Antibody side chains at an acidic loop of coenzyme F420H(2) oxidase

A glutamate in a short acidic loop stands out in this site on coenzyme F420H(2) oxidase (FprA). The starting antibody Fv reaches it with both chains, surrounding it with aromatic and positively charged side chains. All structures and binding outcomes described here come from computation, and none has been measured.

Target sequence: VTIVYDTMHYSTQKMAHEIAEGIMAEGYDVEMFFLHEDERSEIVKSILDSKAIAIGAPTINDEPYPSIGDLMYYLKGLRFERTGIKRKAVTFGSMGGKGGTPASLGKDLGEYGFDVVDTCEVYYVPDEEENKACFKLGQKLVEEAKKI

Starting Fv: VH: QVQLVQSGAEVKKPGASVKVSCKASGYTFTFYYIHWVRQAPGQGLEWMGKINPSNGSTKYAPRLQDRVTMTRDTSTSTVYMELSSLRSEDTAVYYCARVYQYGSGFDYWGQGTTVTVSS VL: DVVMTQSPLSLPVTLGQPASISCKSSQSLVFSYGKTYLNWFQQRPGQSPRRLIYEVSNLDSGVPDRFSGSGSGTDFTLKISRVEAEDVGVYYCMQGTHRPYTFGQGTRLEIK

A model of the two together, with the target as the first chain:
């Protein structure tokens, strides 16, 4: 399972970690990538080798940060809808304003050929219940991926 | 309690290799980058490179790229840094450090490993 | 590579008096979302470096409030309001905005 994220504060990173804990609790390995630190070619390779992905980003001025946009554009070009395998996906993110990034990313991934299982969005920093929701999101992603 | 424990001091001859270990405990090993920084006697700090333990991905300082290799073993929560073709100017204390956030990490450091390269 | 320049490189200070260390970067350290990744580290004799301040001005846990950081863009300052004996050591600024990470040359603080 591949988790890719961008973050403004700790919030989106905390969500990525909770999702990862949920996946690992089901006995699966997770490869995690931070868009500002890791190379895009390695991220794309990991996604191509995976049946399940989680993509997260914060919302700033009602738009995702450009690094996520660059990744999404690249994924669009790979034409996953033509592979015959419908990979599972979740989207997640934190917001300080209007929000909506996870839903927007989910819509785009669906158009690219992913089966978007669920999304998770929090305001600023996830609380205890939201951390549990992210953990369960990771478990759900693996559950759905097993059906492939 | 977060802890990074490094392997012991090494004495090497020029041309040899050294491999320093850094064992992490007290946190989820794959969630944090491990960076390596070295310090020659009486000198400042030099960043050597990093590894993402979740996927094994590395990036090295350009000046060391041809001689440094970083690896990890997730089953033992251990990162390794190997420096080859040693020279006397590689004599230094080698530190591993944990990095959580982009740009503002280095919140926990290993105790350091002294590597002495003498002819 | 971004060059980090500290001044002074040697700082003898009378116990109880203030100390100030300057750090200048060759490029702006402002990053995405308005974050500025300028950090300060203290290295006491014979010890590993310890982070004091992250993101210009945030004190790390357990760091006495006599330490403060300020600055923006390319110019940054670490201040100690009243130097104590345990403050002896070398202080490094580090930028984390650009890769590779780079450190200043260090400032050796000594008691007169």
């Amino acid at each position: 399972v591949t988790i890719v994220y961008d973050t403004m504060h700790y919030s989106t990173q905390k969500m990525a970690h909770e999702i990862a804990e949920g996946i690992m609790a089901e006995g699966y390995d997770v490869e995690m990538f931070f868009l500002h630190e890791d190379e895009r070619s390695e991220i794309v390779k990991s996604i191509l080798d995976s049946k399940a992905i989680a993509i997260g980003a914060p919302t700033i001025n009602d738009e995702p940060y450009p690094s996520i946009g660059d990744l999404m554009y690249y994924l669009k070009g790979l034409r996953f809808e033509r592979t015959g395998i419908k990979r599972k996906a979740v989207t997640f993110g934190s917001m300080g304003g209007k929000g909506g990034t996870p839903a927007s990313l989910g819509k785009d991934l669906g158009e690219y050929g992913f089966d978007v299982v669920d999304t998770c969005e929090v305001y600023y920093v996830p609380d205890e219940e939201e951390n549990k929701a992210c953990f369960k999101l990771g478990q759900k992603l693996v559950e759905e991926a097993k059906k492939i | 309690q977060v802890q990074l424990v490094q392997s012991g001091a090494e004495v090497k001859k020029p041309g040899a290799s050294v491999k320093v270990s850094c064992k992490a405990s007290g946190y989820t090993f794959t969630f944090y980058y491990i960076h390596w920084v070295r310090q020659a006697p009486g000198q400042g700090l030099e960043w050597m490179g990093k590894i993402n333990p979740s996927n094994g991905s590395t990036k090295y300082a350009p000046r060391l790229q041809d001689r440094v290799t970083m690896t990890r073993d997730t089953s033992t929560s251990t990162v390794y840094m190997e420096l080859s073709s040693l020279r006397s100017e590689d004599t230094a204390v080698y530190y591993c450090a944990r990095v959580y956030q982009y740009g503002s990490g280095f919140d926990y450091w290993g105790q350091g490993t002294t590597v002495t390269v003498s002819s | 590579d971004v060059v980090m320049t500290q001044s002074p490189l040697s700082l003898p200070v009378t116990l109880g008096q203030p100390a100030s260390i300057s750090c200048k970067s060759s490029q702006s350290l402002v990053f995405s979302y308005g974050k500025t990744y300028l950090n300060w580290f203290q290295q006491r004799p014979g010890q590993s470096p310890r982070r004091l301040i992250y993101e210009v001005s945030n004190l790390d846990s357990g760091v006495p409030d006599r330490f403060s950081g300020s600055g923006s863009g390319t110019d940054f300052t670490l201040k100690i309001s009243r130097v104590e004996a345990e403050d002896v050591g070398v202080y490094y600024c580090m930028q984390g905005t650009h890769r590779p990470y780079t450190f200043g040359q260090g400032t050796r603080l000594e008691i007169k």

Numbering runs sequentially along each chain. Antibody residues carry VH or VL, and residues without a chain label belong to the target. The glutamate is Glu37, flanked by His36, Asp38 and Glu39. The site also takes in a strand from Val30 to Phe34, a helix face from Tyr10 to Met24, and loops around Met8 and Tyr65.

The first design makes the swap VH Y33W and is predicted to diminish binding sharply compared with the start. In CDR-H1, the tyrosine lies against Glu37 and Asp38 and hydrogen bonds to Asp38. With tryptophan, the complex cannot be modelled reliably, so its contacts are unknown. The larger ring, which has no hydroxyl, probably fits the acidic loop poorly. The start remains the working design.

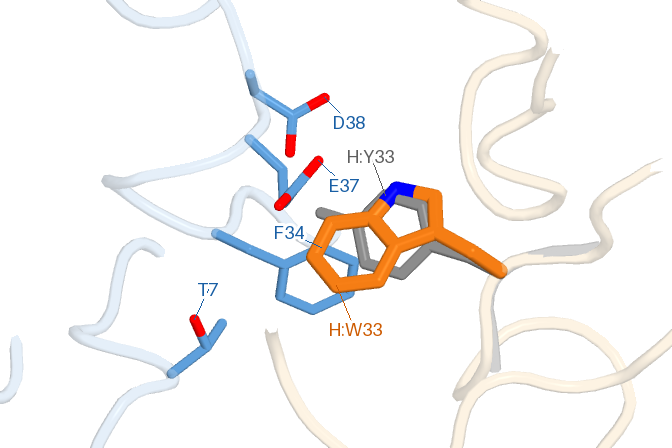
VH Y33W beside Phe34, Glu37 and Asp38, with the old side chain in gray, the new one in orange and target residues in blue. The close-ups each come from a single predicted structure, whose polar contacts are dashed; the discussion ignores those that don't recur across predictions.

VH F31Y, in the same CDR, also greatly diminishes predicted binding. The phenylalanine rests on His17, Ala20, Glu21 and Met24 of the helix and on Met32 of the strand. The variant has no trustworthy placement on the target. Since tyrosine adds only a hydroxyl, a reasonable inference is that this largely nonpolar patch has little tolerance for a polar tip.

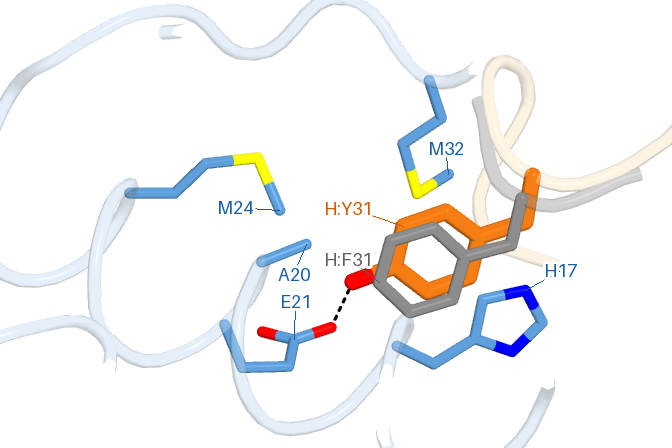
VH F31Y with His17, Ala20, Glu21, Met24 and Met32.

With VH S54R, binding is predicted to diminish steeply. This CDR-H2 serine sits against Met32 and hydrogen bonds to its backbone. The arginine design yields no dependable structure, but so close an approach to the strand may leave too little room for a long, charged side chain.

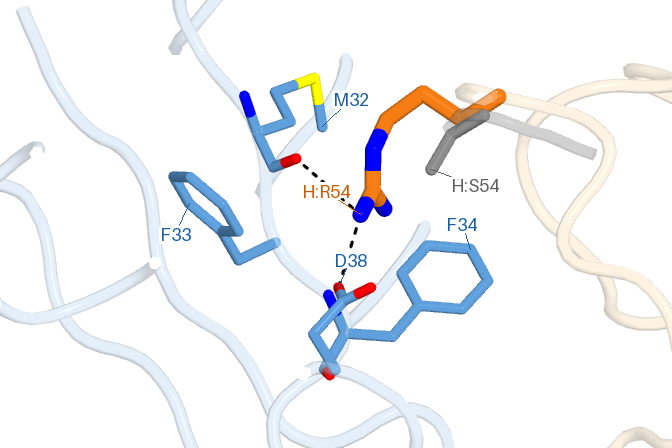
VH S54R near Met32, Phe33, Phe34 and Asp38, with the old binder laid onto the new pose.

The next design combines VH N52T, VL Y33Q and VL R99K, and is predicted to diminish binding by a wide margin. Beforehand, VH Asn52 hydrogen bonds to Asp38 and the Met32 backbone, and VL Arg99 forms a salt bridge with Glu37. VL Tyr33 hydrogen bonds to Asp6 and nestles among Thr7, Met8, Pro58, Ile60 and Tyr65. The new arrangement is too uncertain to interpret, and the loss cannot be assigned to any one swap. The working design is still the start.

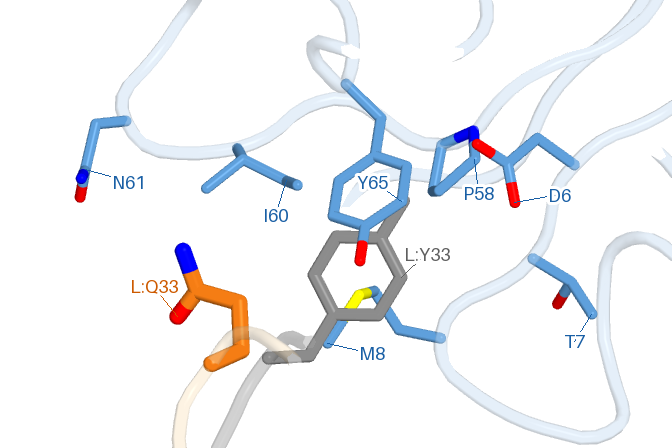
VL Y33Q among Asp6, Thr7, Met8, Pro58, Ile60 and Tyr65.

Pairing VH Y102W with VL F31Y is predicted to boost binding. In CDR-H3, tryptophan keeps the tyrosine's contacts with Phe34, His36 and Glu37 and adds a hydrogen bond to Glu37. In CDR-L1, the new tyrosine stays against His36 and now hydrogen bonds to it. Elsewhere, VH Tyr32 comes into contact with His17. Both swaps preserve aromatic packing while adding a polar link to the loop, which may explain the gain, though their shares cannot be separated. Both enter the working design.

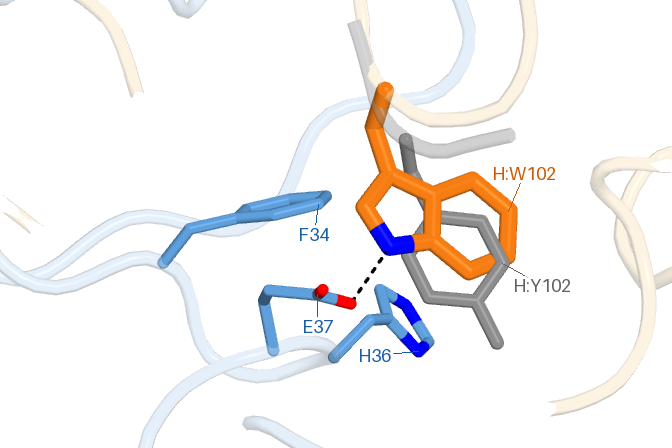
VH Y102W alongside Phe34, His36 and Glu37.

VL Y33N leaves predicted binding essentially unchanged. Asparagine keeps the contact with Met8 but gives up Ile60, Tyr65 and the hydrogen bond to Asp6. Meanwhile VH Trp102 and VL Tyr31 close in on Met8, and a few VH contacts along the strand and acidic loop drop away. Either the neighbors compensate or this ring contributes less than its contacts suggest. The tyrosine stays.

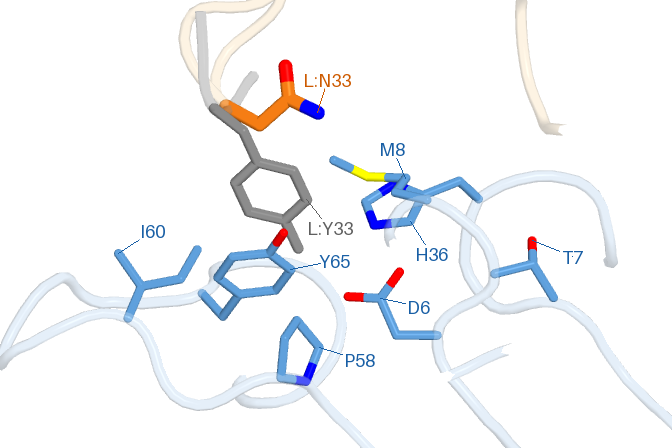
VL Y33N with Asp6, Met8, Ile60 and Tyr65.

Binding is also expected to hold steady with VH N55R in CDR-H2. Like the asparagine, arginine lies on Glu31 and Phe33. It loses the hydrogen bond to the Met32 backbone, reaches Ser46, and forms salt bridges with Glu31, Glu42 and Asp49. Those charge pairs may only repay the cost of ordering a flexible side chain and stripping it of water. The swap is not kept.

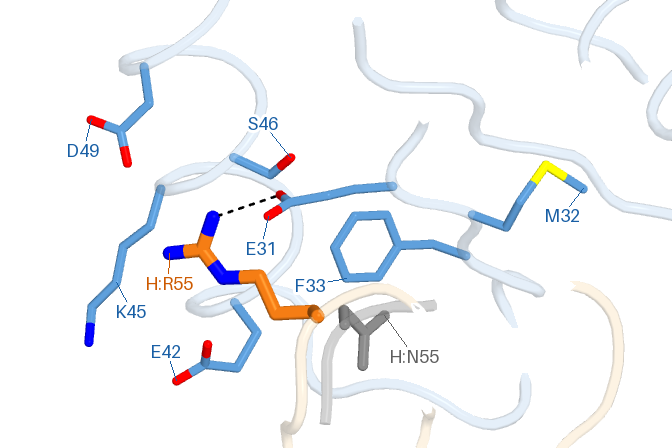
VH N55R with Glu31, Phe33, Glu42, Ser46 and Asp49.

At the same position, VH N55A is predicted to boost binding. Alanine still touches Glu31 and Phe33, without the hydrogen bond to Met32. Nearby, VH Ser57 trades its hydrogen bond to Glu42 for simple contact, and VH Ser54 loses its packing against Met32. These contacts do not explain the gain, although a small side chain may settle against the strand more easily than asparagine or arginine. Alanine joins the working design.

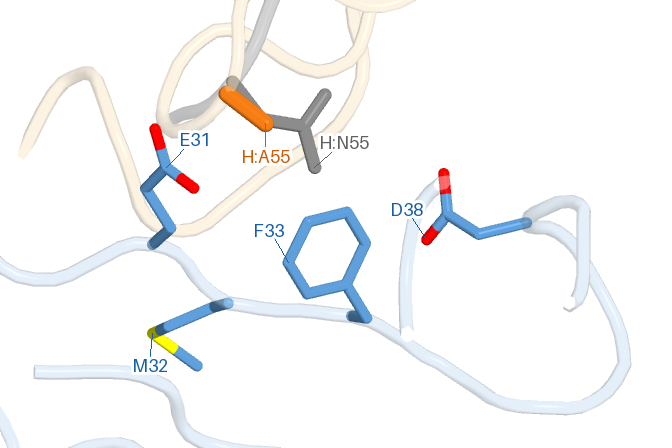
VH N55A next to Glu31, Met32, Phe33 and Asp38.

The swap VL S32L makes no appreciable difference to predicted binding. Serine only grazes Tyr65 in the working design, and leucine does the same. Some hydrogen bonds appear elsewhere, but the added nonpolar bulk seems to find nothing to cover. Serine is retained.

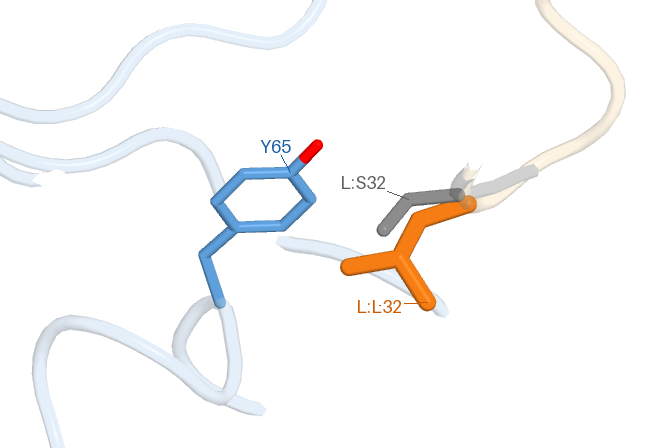
VL S32L and the target's Tyr65.

For VH K50H, computed binding stays about level. The CDR-H2 lysine lies along Glu37, hydrogen bonds to its backbone, and forms salt bridges with Glu37 and Asp38. Histidine makes only a hydrogen bond to Glu37. New hydrogen bonds from VH Ser57 to Asp38 and from VH Lys59 to the Glu37 backbone may cover the shortfall. Histidine is not carried forward.

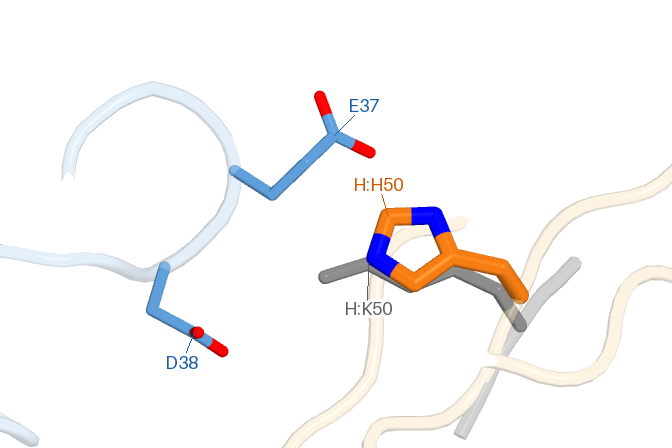
VH K50H facing Glu37 and Asp38.

VH K50R boosts predicted binding. Arginine makes the same kinds of contact with Glu37 and Asp38 as lysine, so these alone do not account for the result. Its broad guanidinium group may meet the carboxylates with better geometry. In addition, VH Lys59 gains a hydrogen bond to the Glu37 backbone and contact with Glu39, while VL Lys35 bonds to the Met8 backbone. This becomes the working design.

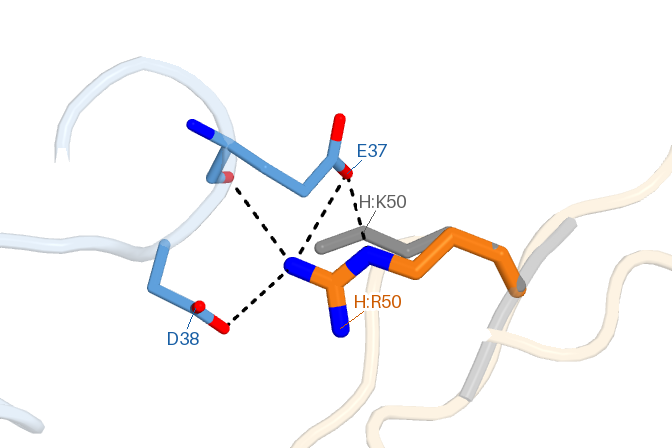
VH K50R beside Glu37 and Asp38.

Together, VH F31Q and VH Y33H are predicted to diminish binding severely. Glutamine adds hydrogen bonds to His17 and Glu21 but loses the phenylalanine's packing against Ala20, Glu21 and Met24. Histidine touches only Glu37, giving up the tyrosine's packing and hydrogen bonds at Phe34 and Asp38. VH Arg50 also loses its salt bridge to Asp38. Neither swap can be blamed alone, but the new polar bonds apparently cannot replace what the original rings supply. Both swaps are dropped.

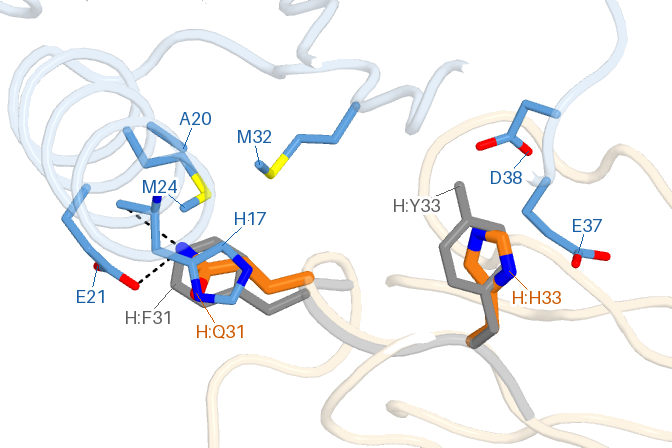
VH F31Q and VH Y33H with His17, Ala20, Glu21, Met24, Met32, Glu37 and Asp38.

A design carrying VH S57Y is predicted to bind about as well as the working design. The CDR-H2 serine makes only glancing contact with Phe33, Asp38 and Glu42, whereas tyrosine lies against Phe33 and Glu42. The added contact may be too peripheral to matter, and serine remains.

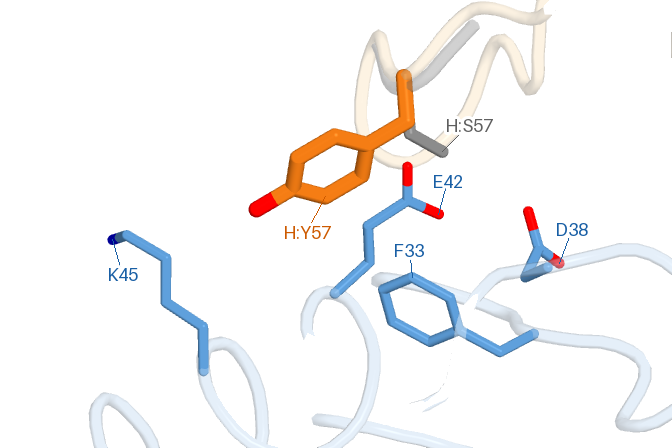
VH S57Y near Phe33, Asp38, Glu42 and Lys45.

VH Y100A, in CDR-H3, neither boosts nor diminishes predicted binding noticeably. The tyrosine leans on Tyr10, and its backbone hydrogen bonds to Gln13. Alanine scarcely reaches either, which suggests that this ring carries little of the interface. The working design keeps its tyrosine.

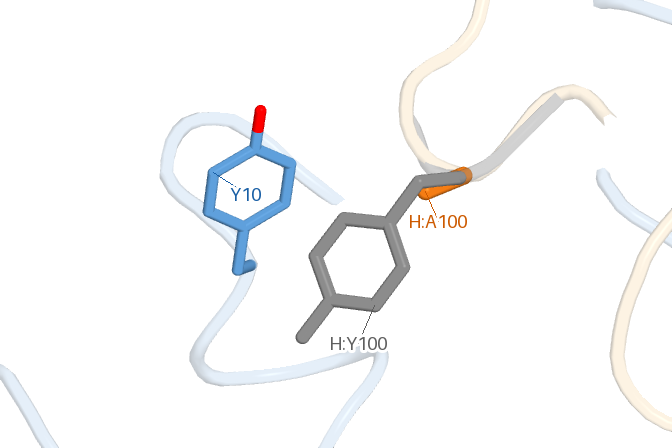
VH Y100A opposite the target's Tyr10.

The best design overall carries VH K50R, VH N55A, VH Y102W and VL F31Y. Its interface is modelled with confidence, and the combined swaps are predicted to boost binding greatly over the start.

Final Fv: VH: QVQLVQSGAEVKKPGASVKVSCKASGYTFTFYYIHWVRQAPGQGLEWMGRINPSAGSTKYAPRLQDRVTMTRDTSTSTVYMELSSLRSEDTAVYYCARVYQWGSGFDYWGQGTTVTVSS VL: DVVMTQSPLSLPVTLGQPASISCKSSQSLVYSYGKTYLNWFQQRPGQSPRRLIYEVSNLDSGVPDRFSGSGSGTDFTLKISRVEAEDVGVYYCMQGTHRPYTFGQGTRLEIK

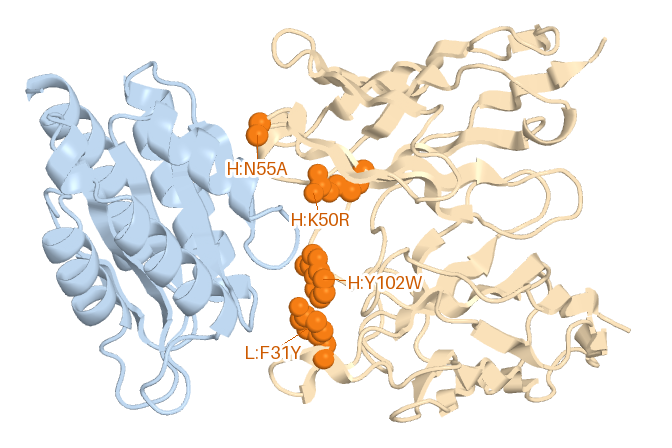
The whole final complex, with the target in pale blue, the Fv in pale orange and side chains that differ from the start as orange spheres.

The predictions favor a binder that holds both the helix face and the acidic loop with closely fitting aromatic rings. That means phenylalanine at VH 31, against Ala20, Met24 and Met32, and tyrosine at VH 33, hydrogen bonded to Asp38. Around His36, Glu37 and Asp38, they prefer arginine at VH 50 and, tested only as a pair, tryptophan at VH 102 with tyrosine at VL 31. Along the strand, they favor small residues, with serine at VH 54 and alanine at VH 55. VH Asn52 links the strand to Asp38 and is prudent to keep, though it is never changed alone.

The same predictions argue against a polar tip at VH 31, tryptophan at VH 33 and arginine at VH 54. The single swaps tried at VL 32, VL 33, VH 57 and VH 100 are tolerated without benefit. Extra salt bridges from VH 55 bring no predicted gain either, so fit at the central positions appears to matter more than adding contacts around them.